User: The target is the cell division protein BolA, or possibly one domain of it, and the binder is a nanobody.

Target: MTSEEIEQLVQDSLDLAEVRVSLEGGHASVIAVSERFADMSRVKKQQLVYGPLKPMITSGELHAVSIKTYTPVEWQRQKKLGMLS

Starting nanobody: QVQLQESGGGLVQAGGSLRLSCAASERTSSILFLGWFRQAPGREREFLAQIFWKTGRAYYAESVKDRTTISRDNAKNTVYLEMNNLNADDTGIYFCAALVLDESNPGAWNEYWGQGTQVTVSS

Predicted structure:
Amino acid sequence: MTSEEIEQLVQDSLDLAEVRVSLEGGHASVIAVSERFADMSRVKKQQLVYGPLKPMITSGELHAVSIKTYTPVEWQRQKKLGMLS
Amino acid sequence: QVQLQESGGGLVQAGGSLRLSCAASERTSSILFLGWFRQAPGREREFLAQIFWKTGRAYYAESVKDRTTISRDNAKNTVYLEMNNLNADDTGIYFCAALVLDESNPGAWNEYWGQGTQVTVSS
């Protein structure tokens, strides 16, 4: 699978404001941005993004997934911090 | 609740093809994926393919993507699996599954499974 295919899968599943995926040796790092995360627990946000990816992990298509979730406001703040460092 | 009914299993000769159908009890905007899995005796259930219901975009396991097609018919609430060039390792029970958002718990997913249909590949 390519990072673009994983991005599309997550985007299809959740209709997110933004998705970014990096893929290194079967390890996918996912950034998901949506207002829907504002009122969710950390565990529920992880489960929501993980659910559509679960078949790929159980089949061995992916070895591991790391998920970071943000609201749009949190994501803009995160990007600003990265720019100032 | 989503109910799934598989059909199209049976005996197939090696080198032949299978064509399976999975009918969902009703069309619902809450169904995200319909997919196919299989299980051989003594082995874990294996993902084959799934389709994003809203757009028809398909996703395949690498091990079978070169000989497998998943498709849908929106009017019939049905997803199809076609697999070519069968061999003995393709023998097993083929399951249809749906991934559905939990209407009462928006951060959760529900999985619904059909009863399965047996496919046996003979030489």

What is the site like?

Model: It is mostly helical, with nonpolar residues such as BolA's Leu9, Leu48, Pro52 and Pro55 alongside the charged Asp12, Lys44 and Lys54. Numbering runs sequentially along each chain, without an antibody scheme. All structures and binding changes here are computed, and none is confirmed by measurement. Each design mutates the baseline, the best nanobody so far.

User: p.Leu32Asn with p.Glu111Asp: good idea or bad idea for binding?

Model: Good idea: predicted affinity rises, and both mutations enter the baseline. In CDR1, Leu32 grazes target Ser13, while Asn32 has no steady contact. In CDR3, the shorter Asp111 loses Glu111's salt bridge to target Lys54. The gain may be indirect, as nanobody Leu101 and Trp109 add packing on target Leu48 and Ser13, respectively.

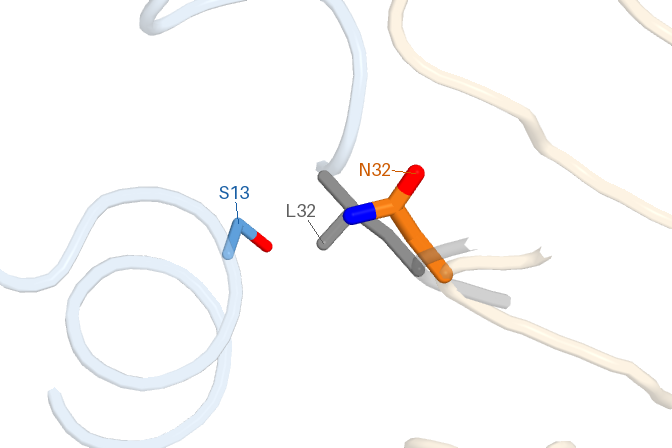
p.Leu32Asn near target Ser13, with the old side chain gray, the new one orange and target residues blue. These views use one predicted model apiece and draw its polar contacts as dashes; the description keeps to bonds found in a majority of the models.

User: Could you say whether p.Arg57Gln is favourable?

Model: No, it is predicted to be unfavourable. Arg57 in CDR2 packs against target Gln8 and forms a salt bridge with Asp12. Neutral glutamine only brushes Asp12, and nanobody Tyr59 loses its backbone hydrogen bonds to target Gln8 and Leu9. The charge pair probably steadies this edge of the interface.

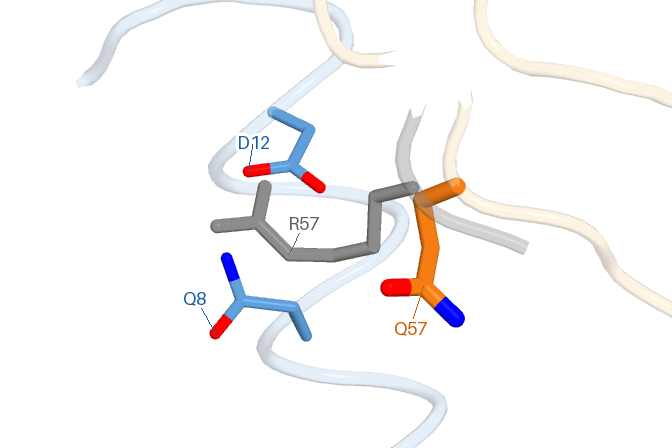
p.Arg57Gln with target Gln8 and Asp12.

User: Is p.Tyr59Pro with p.Pro106Ala an improvement or a regression?

Model: A large predicted regression, with no reliable bound structure. Tyr59 in CDR2 packs on target Gln8 and Leu9 and hydrogen-bonds to their backbone and to Asp12, whereas Pro106 in CDR3 just skims target Lys44. Proline lacks tyrosine's reach and hydroxyl, making that mutation the likelier cause, though the two are not separated.

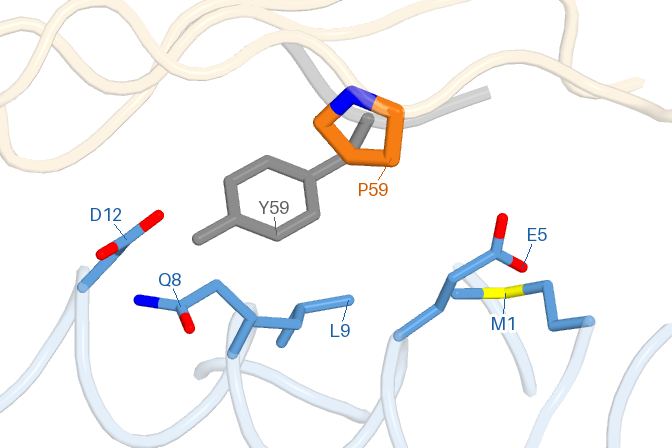
p.Tyr59Pro with target Glu5, Gln8, Leu9 and Asp12.

User: What's the verdict on p.Gly107Gln with p.Trp109Ser?

Model: Unfavourable: weaker modelled binding. In CDR3, Gln107 packs on target Gln47, which glycine only grazes. But Trp109's packing on target Ser13, Gly51 and Pro52 and its hydrogen bond to the Leu48 backbone give way to serine's faint touch on Lys54, and the nanobody shifts. Losing the broad ring plausibly outweighs the gain.

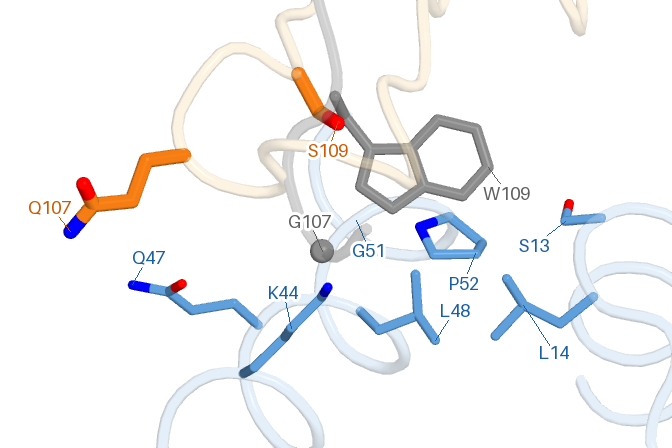
p.Gly107Gln and p.Trp109Ser with target Gln47, Leu48, Gly51 and Pro52.

User: True or false: p.Leu34Met with p.Gly107Ser strengthens binding.

Model: True, predicted binding improves, and both are carried forward. Position 34 in CDR1 has no steady contact either way, and Ser107 only brushes target Gln47. However, nanobody Glu103 gains a salt bridge to target Arg36 and a backbone hydrogen bond with Lys44, while Ala108 replaces Leu101 against target Leu48. Either mutation might be resettling CDR3.

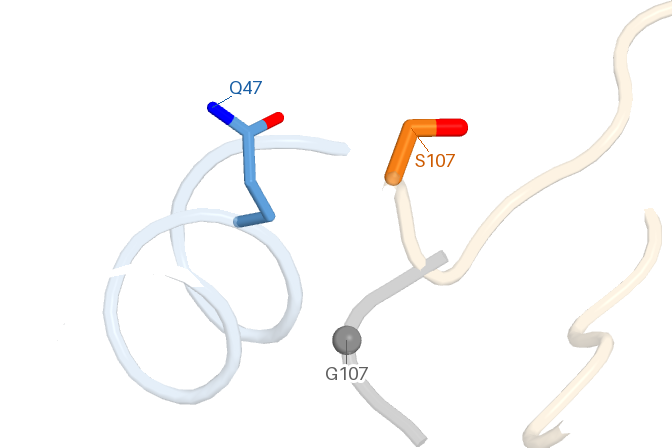
p.Gly107Ser near target Gln47, with the old nanobody laid onto the new pose.

User: p.Phe33Leu with p.Phe52Tyr: good idea or bad?

Model: Bad idea; predicted binding drops sharply, and no placement is trustworthy. Phe33 in CDR1 lies against target Leu9, Ser13 and Pro52, and Phe52 in CDR2 against target Asp12. Leucine gives up a flat ring and tyrosine adds a hydroxyl that needs room, so either could spoil the fit.

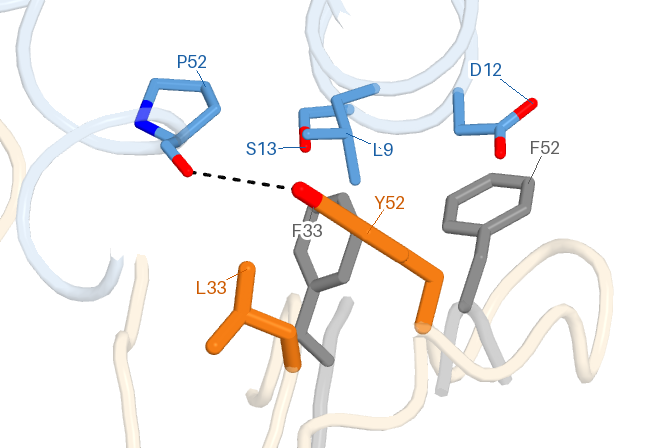
p.Phe33Leu and p.Phe52Tyr with target Leu9, Asp12, Ser13 and Pro52.

User: Is p.Leu99Gln a favourable change?

Model: Yes, strongly so in the prediction, and it joins the baseline. Leu99 in CDR3 hardly reaches target Gly51 and Pro52. Glutamine packs on Gly51 and hydrogen-bonds to its backbone, which leucine's side chain cannot do. The nanobody shifts: its Asn32 now hydrogen-bonds to target Ser13, and its Phe33 leaves target Leu9 and Ser13 for Pro55. The new polar anchor probably favours this seating.

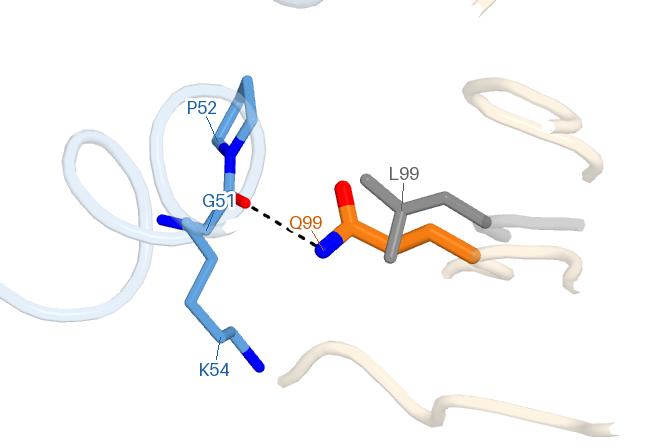
p.Leu99Gln with target Gly51, Pro52 and Lys54.

User: Does p.Val100Ile with p.Glu103Leu improve on the baseline or regress?

Model: It regresses markedly in the model. Neither CDR3 position holds a steady contact in this baseline or after mutation. Yet nanobody Phe52 loses target Pro52, Thr55 loses its hydrogen bond to target Asp12, and Arg57 stops packing there, which suggests an indirect effect.

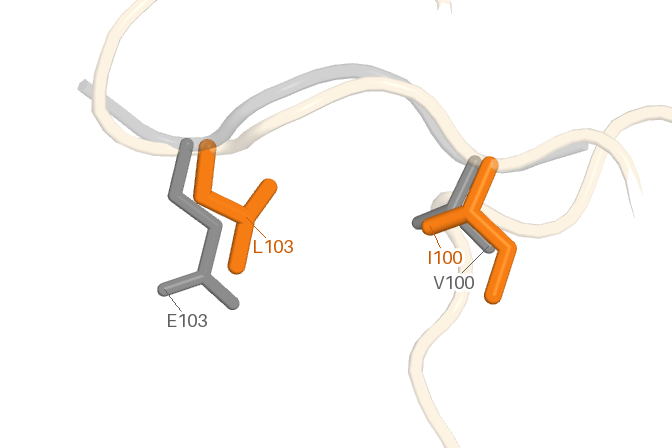
p.Val100Ile and p.Glu103Leu, with no target residue close enough to draw.

User: And the verdict on p.Glu103Leu alone?

Model: Unfavourable: predicted binding weakens, though less than with the pair. Neither side chain steadily touches BolA, but nanobody Phe52 and Gln99 lose packing on target Pro52 and Gly51, respectively. The contacts don't show why; perhaps this loop position prefers a charged residue facing water.

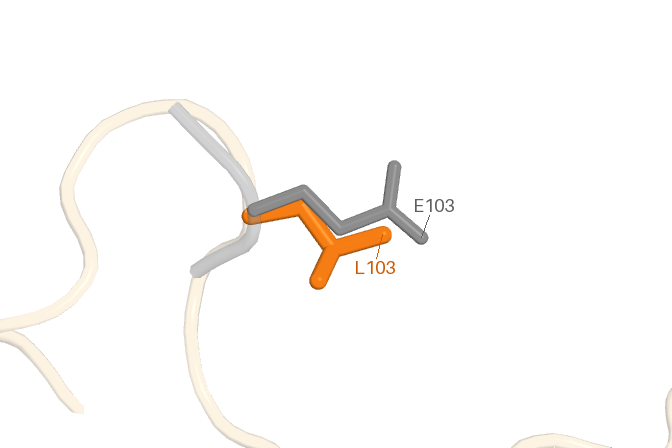
p.Glu103Leu, with no target residue close enough to draw.

User: True or false: p.Phe52Trp with p.Gln99Glu strengthens binding.

Model: False; expected binding is much weaker, with no dependable pose. Nanobody Phe52 now nestles among target Leu9, Asp12, Ser13 and Pro52, where tryptophan may be too large. Charged glutamate also cannot donate a hydrogen bond as Gln99 presumably does to the target's Gly51 backbone. Either could be responsible.

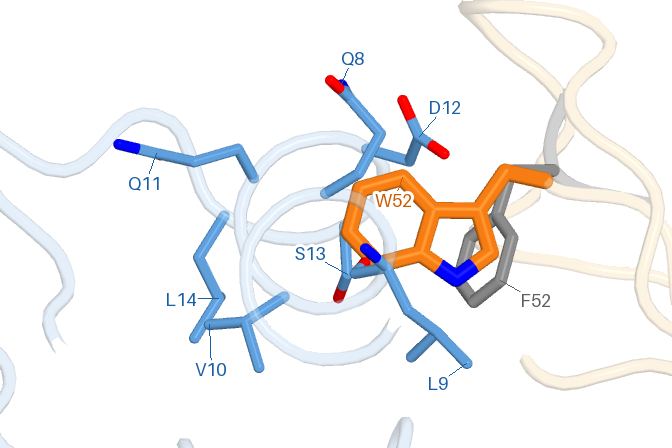
p.Phe52Trp laid onto the earlier design's pose, with target residues Gln8 through Leu14.

User: Good idea or bad: p.Thr55Val with p.Asn105Ser?

Model: Bad idea; modelled binding falls steeply. Thr55 in CDR2 packs on and hydrogen-bonds to target Asp12, while valine, similar in shape but without a hydroxyl, makes no steady contact. Position 105 in CDR3 grazes target Lys44 either way. The missing hydroxyl is the likelier cause, and new CDR3 contacts with target Arg36, Lys44 and Leu48 don't compensate.

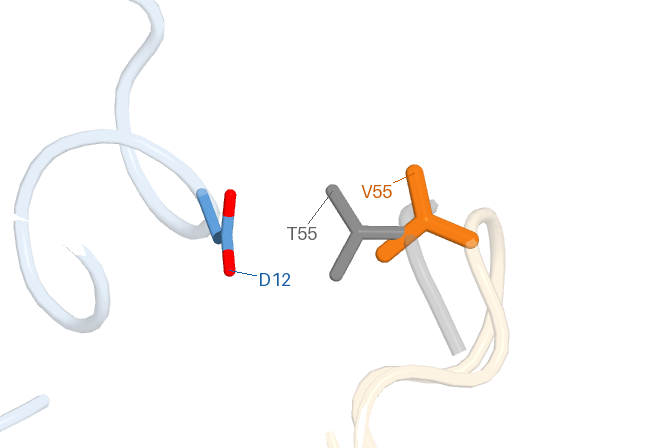
p.Thr55Val with target Asp12.

User: Would p.Phe52Trp with p.Tyr59Asn be favourable?

Model: No, the prediction is strongly unfavourable. Trp52 keeps only target Leu9 from phenylalanine's contacts. Asn59 hydrogen-bonds to target Glu61, giving up tyrosine's hold on Leu9, Asp12 and Met56. The nanobody shifts, and its framework residues Phe37 and Phe47 come off target Pro55. Both original rings seem better sized, though their effects are entangled.

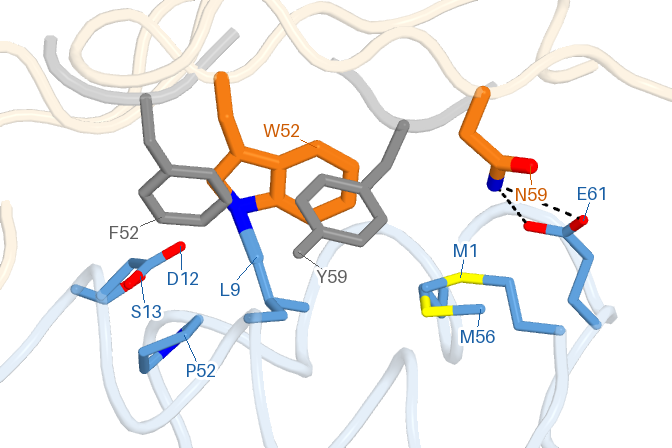
p.Phe52Trp and p.Tyr59Asn with target Leu9, Asp12, Met56 and Glu61.

User: Improvement or regression for p.Asn32Met with p.Ser107Leu?

Model: A severe computed regression, without a convincing bound arrangement. Methionine cannot reproduce nanobody Asn32's hydrogen bond to target Ser13, and leucine adds nonpolar bulk where nanobody Ser107 rests against target Lys44. Both changes may contribute.

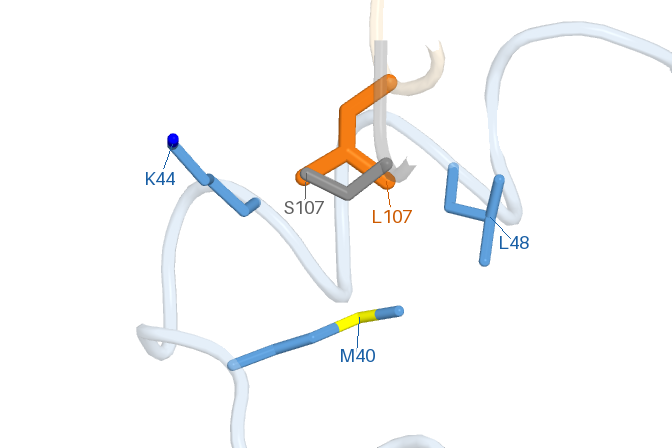
p.Ser107Leu with target Met40, Lys44 and Leu48.

User: What's the verdict on p.Ser107Asp with p.Asp111Asn?

Model: Unfavourable: weaker predicted binding. Asp107 trades serine's packing on target Lys44 for packing on Met40 and a salt bridge to Arg36. Neutral Asn111 loses the bridge that Asp111 makes to target Lys54 in this baseline, and nanobody Gln99 and Trp109 stop packing on target Gly51. The new charge pair apparently cannot offset that loosening.

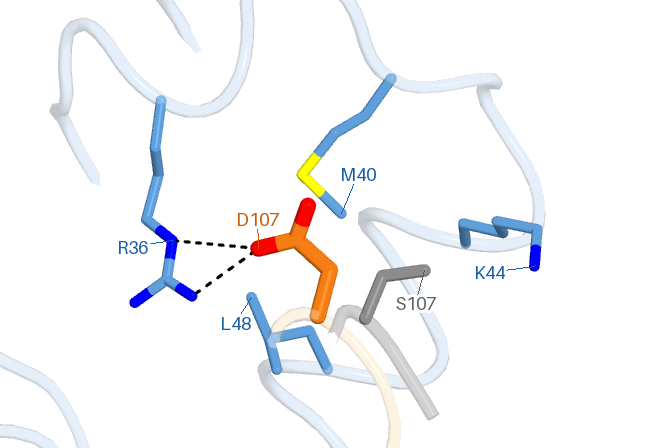
p.Ser107Asp with target Arg36, Met40, Lys44 and Leu48.

User: True or false: p.Asn32Glu with p.Arg57Tyr strengthens binding.

Model: False; predicted binding is far weaker, and the nanobody binds in a different pose. Glu32 abandons target Ser13, pairing with Arg36 and packing on Leu48. Tyr57 lies on target Leu9, Asp12 and Ser13 but cannot form arginine's salt bridge. These contacts seem a poor exchange for the original polar anchors.

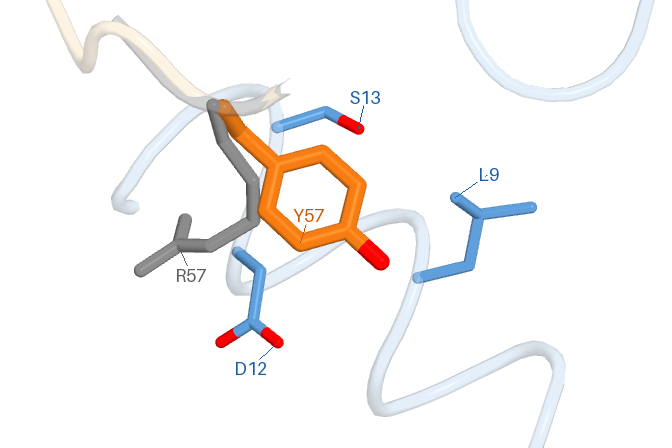
p.Arg57Tyr with target Leu9, Asp12 and Ser13, with the old nanobody laid onto the new pose.

User: p.Phe33Ala with p.Arg57Ser: good idea or bad?

Model: Bad idea; computed affinity drops a long way. Ala33 loses phenylalanine's packing on target Pro55. Ser57 hydrogen-bonds to target Asp12 but forfeits arginine's salt bridge and packing on Gln8 and Asp12. Both smaller side chains probably leave the surface less well covered.

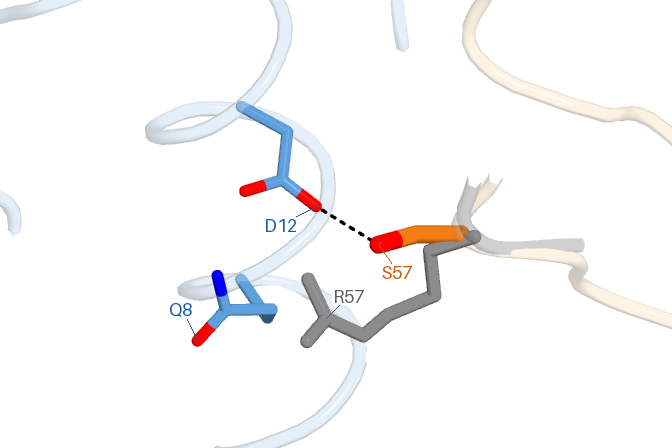
p.Arg57Ser with target Gln8 and Asp12.

User: Is p.Val100Ile favourable by itself?

Model: It is predicted to be about neutral, so the baseline stays. Neither valine nor the slightly larger isoleucine steadily contacts BolA. That points to p.Glu103Leu as the main liability in their earlier pairing, although the combination fares worse than either alone.

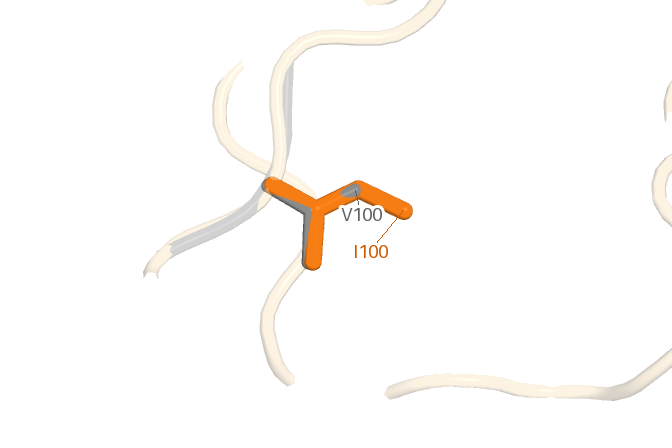
p.Val100Ile, with no target residue close enough to draw.

User: Is p.Tyr59Met an improvement or a regression?

Model: A large predicted regression. Methionine still packs on target Leu9 but loses Met56 and the hydrogen bonds to Asp12 and the Leu9 backbone. Nanobody Phe47 and Phe52 lose packing too. Nonpolar contact alone appears insufficient, consistent with the proline and asparagine designs in suggesting that both ring and hydroxyl matter.

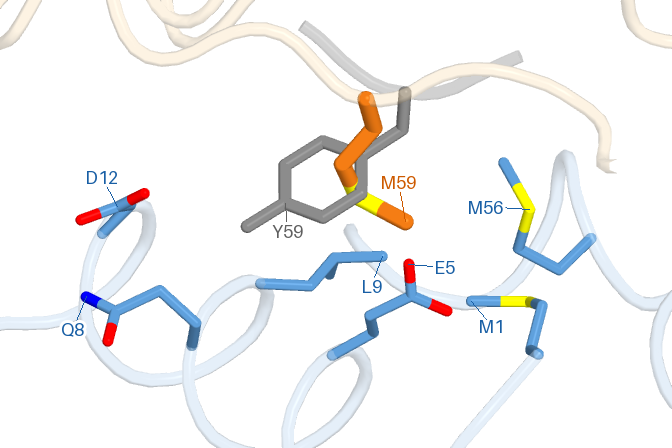
p.Tyr59Met with target Gln8, Leu9, Asp12 and Met56.

User: Which design is best overall, and what does BolA want from a binder?

Model: The best carries p.Leu32Asn, p.Leu34Met, p.Leu99Gln, p.Gly107Ser and p.Glu111Asp. It is predicted to bind far better than the start, with a confidently modelled interface.

Final nanobody: QVQLQESGGGLVQAGGSLRLSCAASERTSSINFMGWFRQAPGREREFLAQIFWKTGRAYYAESVKDRTTISRDNAKNTVYLEMNNLNADDTGIYFCAAQVLDESNPSAWNDYWGQGTQVTVSS

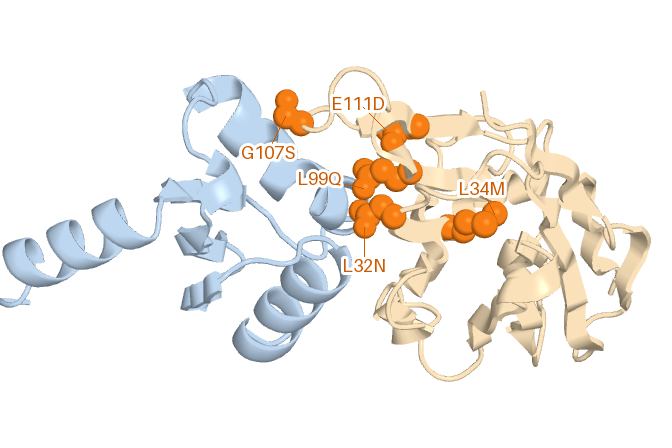
The final complex, with BolA pale blue, the nanobody pale orange and side chains that differ from the start as orange spheres.

The predictions favour surrounding target Asp12 with a positive charge, nanobody Arg57, and hydroxyls, from Thr55 and Tyr59. They also favour an amide at nanobody position 99 for the target's Gly51 backbone. With less isolated evidence, they suggest an amide at 32 for target Ser13, a small residue at 107 beside target Lys44, and an acid at 111 for target Lys54.

Aromatic rings cover the nonpolar surface: nanobody Phe33, Phe37 and Phe47 on target Pro55, Phe52 between target Leu9 and Pro52, and Trp109 across target Leu14, Leu48, Gly51 and Pro52.

The predictions argue against removing Asp12's partners, against leucine at nanobody position 103 and, from paired mutations only, against enlarging Phe52 or shrinking Phe33 or Trp109. They give no support to gaining a salt bridge with target Arg36 at the expense of these central contacts.